Mutating a 74-residue minibinder against the bacterial UPF0102 protein EYP17_01920

The target sequence, possibly one domain of the protein: MKRTERGKFGEDVAVRWLEGKGIKILAKNFKVRGGEVDLVAQEGDVLAFVEVKTGRPWAFGPPESWVTPRKRKHLVRAARSYLAKNPWDGEVRFDVLAVEVRGDEVHVRHLRDAFRPE

The starting binder: QDAAAAAAIDDGGQEYYVFSKESLVRFYLIRIARAAGKNPAEARRLLRRFLFLLEEFAESRREQRRRRRRRRRQ

This is the structural model for those sequences.
Amino acid sequence: MKRTERGKFGEDVAVRWLEGKGIKILAKNFKVRGGEVDLVAQEGDVLAFVEVKTGRPWAFGPPESWVTPRKRKHLVRAARSYLAKNPWDGEVRFDVLAVEVRGDEVHVRHLRDAFRPE
Amino acid sequence: QDAAAAAAIDDGGQEYYVFSKESLVRFYLIRIARAAGKNPAEARRLLRRFLFLLEEFAESRREQRRRRRRRRRQ
């Protein structure tokens, strides 16, 4: 229960942040066998597949470790499936958006181009 | 109007932003109120998430206070 609500809260904050930046949310919680992505977003001519991480700052580790190799595989699988159904001529990117509760504040950190497939 | 805006901070090439508790409380209360007359199930889901958020803020404040006390003793 609490983990599910934490993920949904993180997604709400992420969407609010991205939309506030003029980024369009095309899909939420896109799932396929062996893959899922929290958000599919369009930033200009870039289609971004976004992983949302929610928690406390002390739990995240350094930015390099935010997307494990296993998570990368899952994100790429979801992205390939999405693109098969929704062709895209522009750039594709994989992002991480960290949502952190710190006292009476919620901090959002958007890491564009967190990794490249392969 | 997005009254959530605290300062955006560029932290080593990452985009960084801060939402206040008050802005997120307002965000949820408005959505709950809008859903209450039209979609009671959605209003309940939003209320559960809002209550979870309040508990997260409370726990985070307790943790911050514990960490400051430890630093003063060192």
């Amino acid at each position: 229960m609490k983990r599910t609500e934490r993920g949904k809260f993180g997604e709400d904050v992420a969407v609010r942040w991205l939309e506030g930046k003029g980024i369009k949310i095309l899909a939420k919680n896109f799932k396929v066998r062996g893959g899922e992505v929290d958000l599919v977003a369009q930033e200009g001519d870039v289609l971004a597949f976004v992983e949302v991480k929610t928690g406390r700052p002390w739990a995240f580790g350094p930015p390099e470790s935010w997307v494990t190799p296993r998570k990368r595989k899952h994100l790429v699988r979801a992205a390939r499936s999405y693109l098969a159904k929704n062709p895209w001529d522009g750039e594709v990117r994989f992002d991480v958006l960290a949502v952190e509760v710190r006292g009476d504040e919620v901090h959002v950190r958007h890491l564009r181009d967190a990794f490249r497939p392969e | 109007q997005d009254a959530a805006a605290a300062a955006a901070i560029d932290d080593g090439g990452q985009e960084y932003y801060v939402f206040s508790k008050e802005s997120l409380v307002r965000f949820y209360l408005i959505r709950i109120a809008r859903a209450a007359g039209k979609n009671p199930a959605e209003a309940r889901r939003l209320l559960r998430r809002f209550l979870f958020l309040l508990e997260e803020f409370a726990e985070s404040r307790r943790e911050q206070r514990r960490r400051r006390r430890r630093r003063r003793r060192q």

The binder lays its second strand alongside a target strand, making backbone hydrogen bonds to target Val106, Val108 and His110. Its two helices cover the target helix bearing Phe9, Asp12 and Arg16, and the loop around target Gly103 and Asp104. All structures and binding effects here come from evaluating computer models of the interface, not from measurements. Each design is compared with the parent sequence, meaning the best one so far.

The first design is F19R. Binder Phe19, on the pairing strand, packs against target Val13, Arg16, Trp17 and Val108. The mutation is predicted to weaken binding and is dropped. No reliable pose emerges, plausibly because it puts a positive charge in a largely hydrophobic patch beside Arg16.

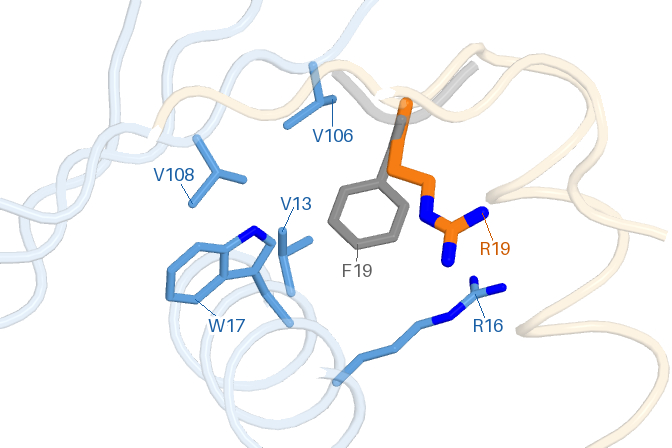
F19R near target Val13, Arg16, Trp17 and Val108, with the old side chain gray, the new one orange and target residues blue. These views use one predicted model apiece and draw its polar contacts as dashes; the text goes by what most predictions agree on, which may be fewer bonds.

Next, F19L is paired with Y16F, where binder Tyr16 hydrogen-bonds to target His107 and lies against it and Arg109. The pair is predicted to be neutral, so the parent stays. Phe16 keeps the packing without the hydrogen bond, and Leu19 retains only its backbone bond to target Val106. Contacts gained elsewhere, including a salt bridge from binder Arg48 to target Glu5, may compensate.

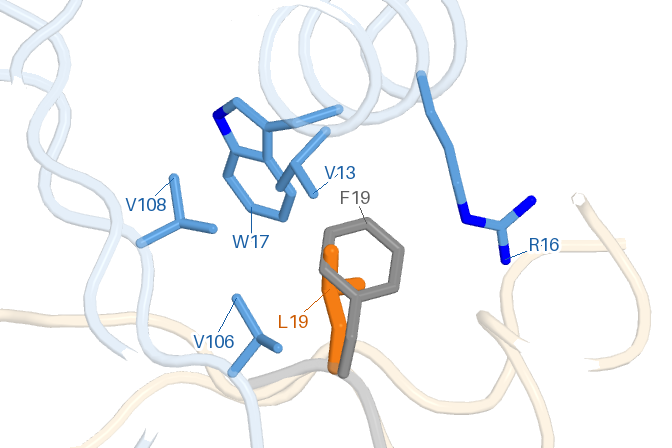
F19L with target Val13, Arg16, Trp17 and Val108.

V18D and S60W come together. Binder Val18 rests on target Glu105 and His107, while Ser60 hydrogen-bonds to the backbone of target Gly103. This design is predicted to bind far worse and is discarded. Its placement is uncertain, but aspartate could repel Glu105, and tryptophan could crowd the loop.

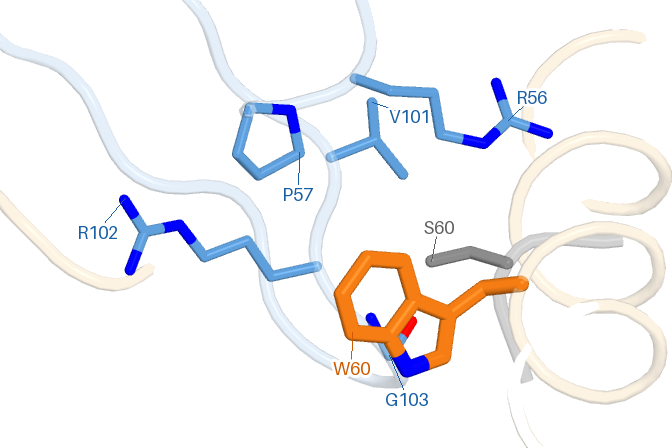
S60W beside target Val101, Arg102 and Gly103.

F57Y and R61E alter the second helix, where Phe57 covers target Val101 and Asp104 through Val106, and Arg61 forms a salt bridge with Asp104. The modelled interface deteriorates, and neither is kept. Tyr57 holds the same contacts, whereas Glu61 only grazes Gly103. The charge reversal beside Asp104 is the likelier cause, though it is not tested alone.

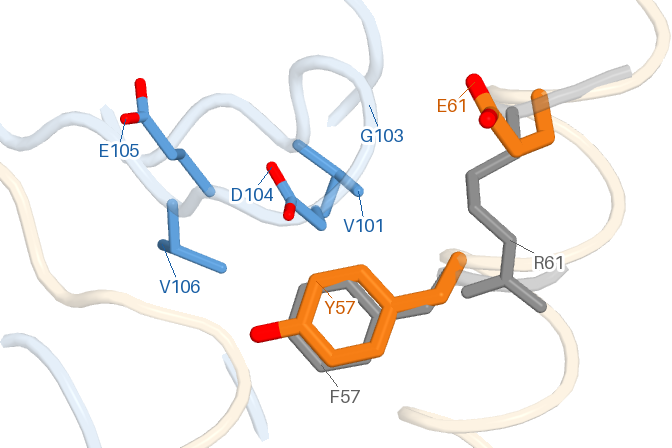
F57Y and R61E with target Val101 and Gly103 through Val106.

Y28V replaces a first-helix tyrosine that packs against target Phe9 and Asp12 and hydrogen-bonds to the latter. It is expected to reduce affinity sharply and is rejected. The model finds no dependable pose; valine presumably lacks the reach, and it has no hydroxyl for Asp12.

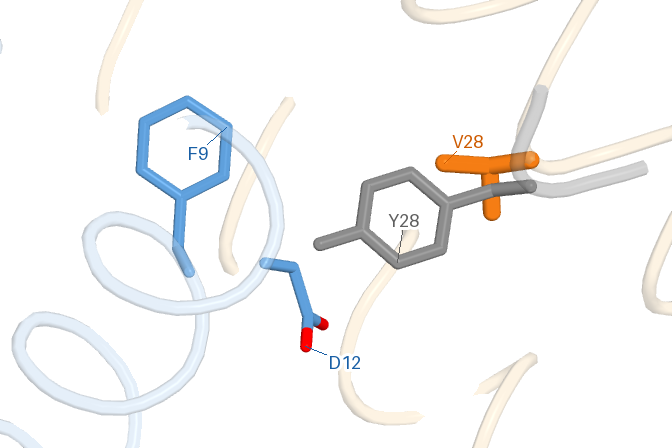
Y28V opposite target Phe9 and Asp12.

Y17F and F19Y exchange aromatics on the strand, where Tyr17 leans on target Trp17 and Phe19 occupies the patch around target Val13. The modelled interface improves, and this becomes the parent sequence. Phe17 keeps its predecessor's contacts, and Tyr19 keeps all but Trp17. Binder Ser23 gains a hydrogen bond to target Arg16, which may help, but neither mutation can be credited individually.

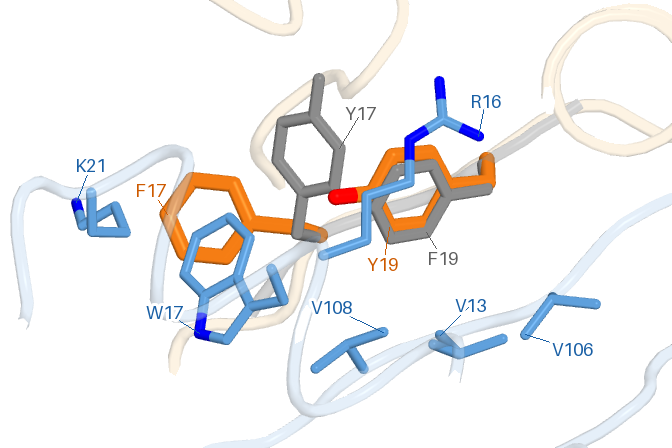
Y17F and F19Y among target Val13, Arg16, Trp17 and Val108.

Y19Q removes that new ring from target Val13, Arg16 and Val108, and R67L replaces an arginine touching target Trp58. Together they are predicted to be deleterious and are not retained. Gln19 hydrogen-bonds to Arg16 but leaves both valines, and Leu67 finds no lasting partner. Lost nonpolar packing may outweigh the new bond.

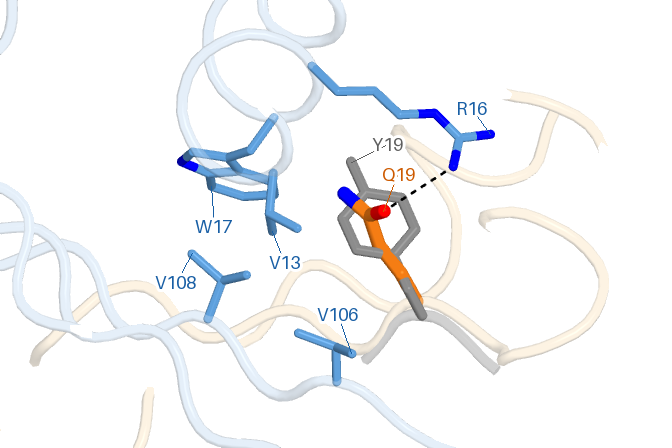
Y19Q with target Val13, Arg16 and Val108.

R48M and R61Y replace binder arginines that form salt bridges with target Glu5 and Asp104, respectively. The design is predicted to bind worse, leaving the parent unchanged. Met48 merely brushes Glu5 and Tyr61 makes no consistent contact, suggesting that at least one of these charge pairs matters.

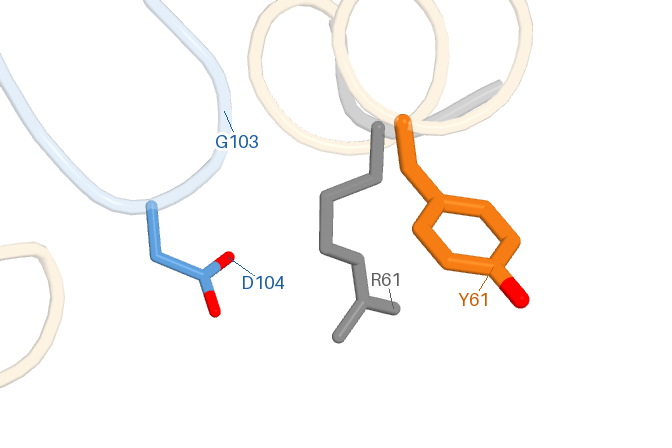
R61Y beside target Gly103 and Asp104.

Y28M puts a flexible side chain where the tyrosine meets target Phe9 and Asp12. It is predicted to weaken binding and is set aside. Met28 hardly reaches Asp12, and the bond from binder Ser23 to target Arg16 disappears. Taken with Y28V, this suggests that hydrophobicity alone cannot replace the ring and its hydroxyl.

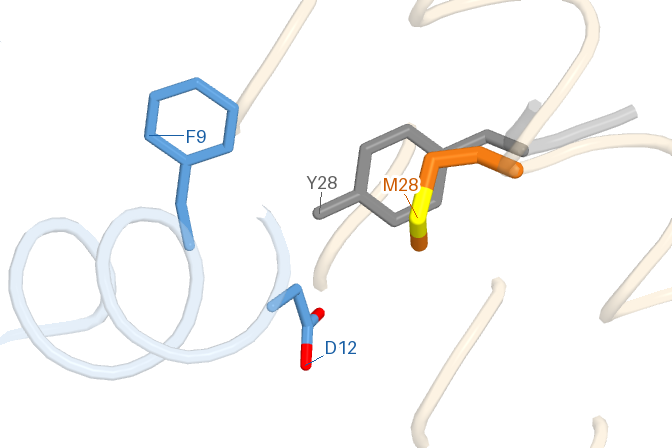
Y28M facing target Phe9 and Asp12.

G12F changes a binder loop glycine with no stable target contact, and Q14A shortens a residue that by now only skims target Arg109 and Leu111. The pair is expected to enhance affinity, and both mutations join the parent sequence. Phe12 packs onto target Pro62 and Pro63, Ala14 settles against Arg109 and Leu111, and binder Glu15 regains contacts with target Trp17, His110 and Arg112. Aromatic rings pack well on prolines, and alanine may let the strand sit closer, though the two effects cannot be separated.

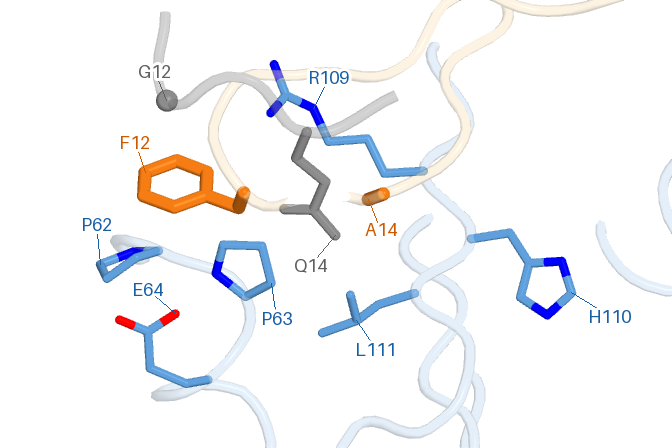
G12F and Q14A near target Pro62, Pro63, Arg109 and Leu111, with the old binder overlaid on the new pose.

Y19Q returns alongside S60I. Tyr19 still covers target Val13, Arg16 and Val108, and Ser60 sits against target Val101 and bonds to the Gly103 backbone. The modelled interface deteriorates greatly, so both are dropped. Gln19 again bonds to Arg16 without touching the valines, while Ile60 loses its hydrogen bond and meets target Arg56 and Arg102 instead. The drop exceeds that of the earlier Y19Q design, hinting that isoleucine adds a cost, although the parents differ.

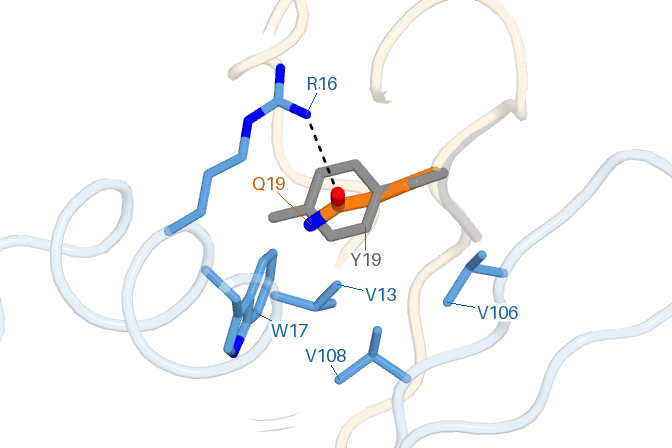
Y19Q among target Val13, Arg16, Trp17 and Val108.

E56N neutralizes a binder glutamate that forms salt bridges with target Arg6 and Arg56. The mutation is predicted to be deleterious and is not kept. Asn56 touches only target Val101, so the lost charge pairing is the likely reason.

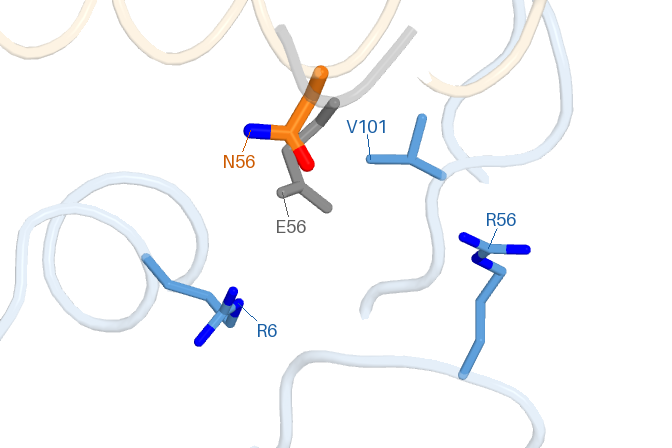
E56N with target Arg6, Arg56 and Val101.

A3S affects a loop alanine in glancing contact with target Trp17 and Gly20. Predicted binding is essentially unchanged, and the parent stands. Ser3 has no persistent partner, as might be expected at the edge of the interface.

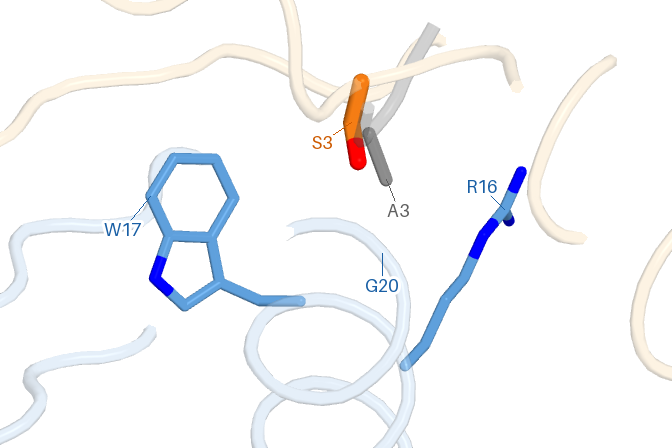
A3S near target Trp17 and Gly20.

L53A trims a second-helix leucine that packs against target Phe9. This is predicted to strengthen binding and is carried forward. Ala53 still touches Phe9, so the contacts do not explain the gain. Perhaps the smaller, helix-favoring residue lets the surfaces fit more closely.

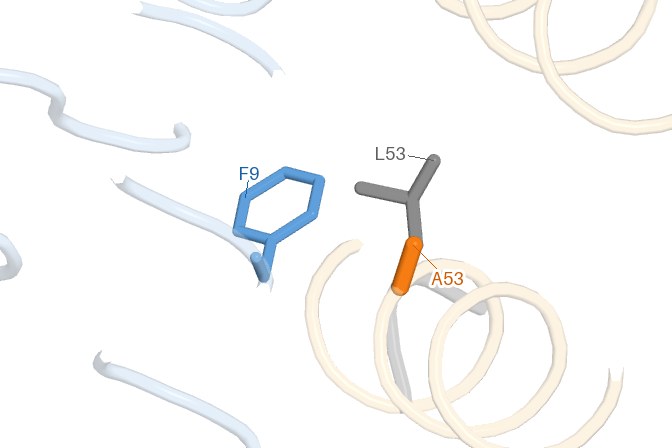
L53A against target Phe9.

L29E adds a charge at a first-helix position that does not regularly touch the target. It is predicted to be neutral and is not adopted. Glu29 also stays clear of the target, which probably explains the indifference.

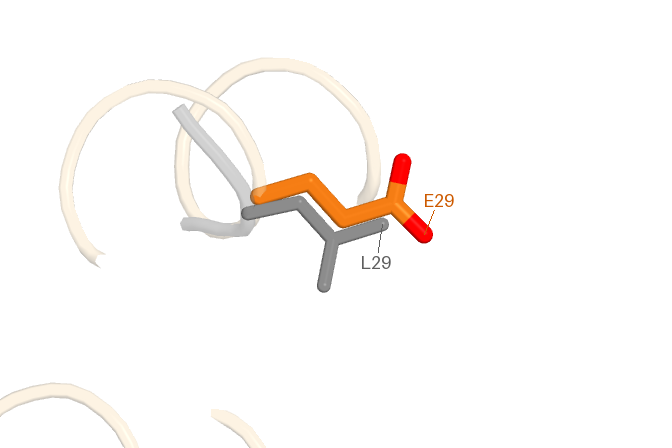
L29E, with no target residue close enough to draw.

K21F changes a binder lysine that lies against target Asp104 and shares a backbone hydrogen bond with it. The design is expected to reduce affinity, so lysine stays. Phe21 preserves both contacts, though binder Glu56 loses touch with target Val101. The cause is unclear, but a positive charge may suit the surroundings of Asp104 better.

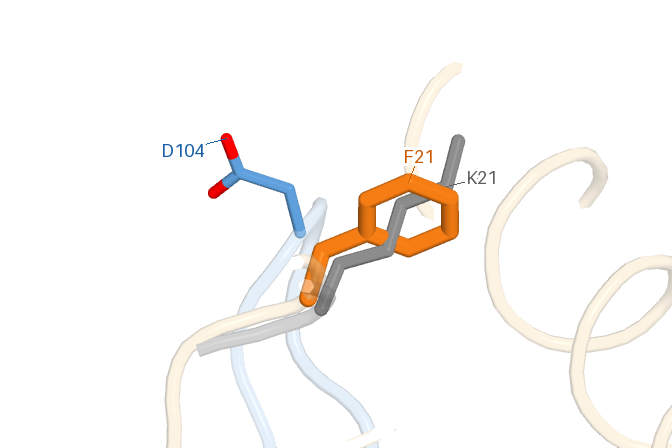
K21F next to target Asp104.

F57R substitutes arginine for the ring covering target Val101 and Asp104 through Val106. It is predicted to bind much worse and is rejected. Arg57 gains a salt bridge to Asp104 but abandons both valines, and binder Ser60 loses its packing on target Gly103. The charge pair apparently cannot repay the lost hydrophobic contact.

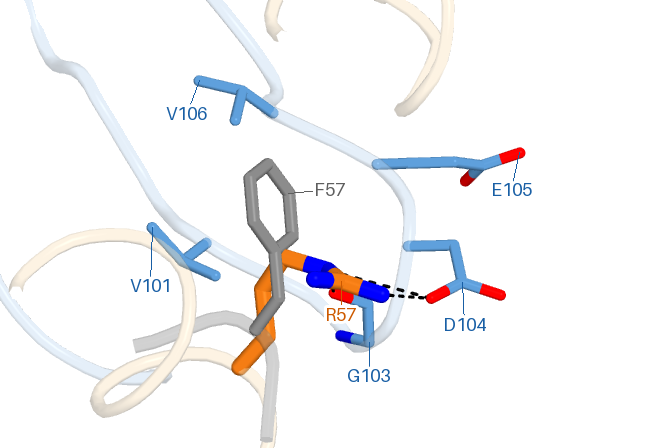
F57R with target Val101 and Gly103 through Val106.

The best design overall carries G12F, Q14A, Y17F, F19Y and L53A. It has a confidently modelled interface and is predicted to bind far better than the starting binder.

Its sequence: QDAAAAAAIDDFGAEYFVYSKESLVRFYLIRIARAAGKNPAEARRLLRRFLFALEEFAESRREQRRRRRRRRRQ

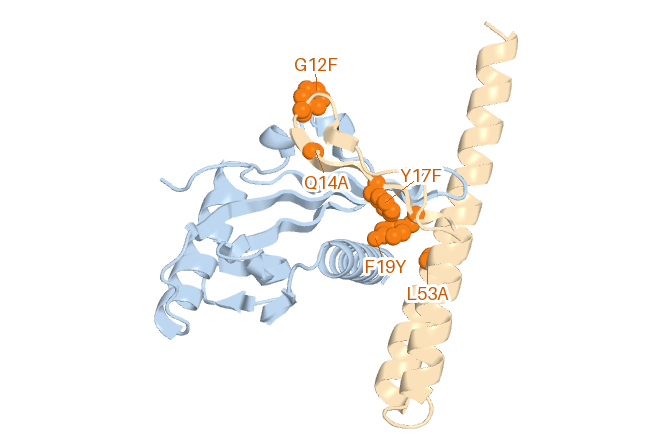
The final complex, with the target pale blue, the binder pale orange and the mutated side chains as orange spheres.

For this target, the predictions favor a strand paired along target Val106 to His110, supported by aromatic side chains. These are binder Tyr28 at target Phe9 and Asp12, Phe57 over target Val101 and Val106, and a ring at binder position 19 over target Val13 and Val108, although leucine there was tolerated alongside Y16F. Binder Phe12 at the target prolines and Ala14 at target Leu111 are favored as a pair, and alanine is preferred to leucine at binder position 53.

Around these, the predictions favor complementary charges: binder Glu56 near target Arg6, Lys21 and probably Arg61 near target Asp104, and probably Arg48 near target Glu5. Binder position 60 seems to need a small hydrogen-bond donor for the target Gly103 backbone, though it was never changed alone. Avoid arginine at binder positions 19 and 57, purely aliphatic replacements for Tyr28, and probably glutamine at 19, bulk at 60 and acids at 18 or 61. The mutations tried at binder positions 3 and 29 make little predicted difference.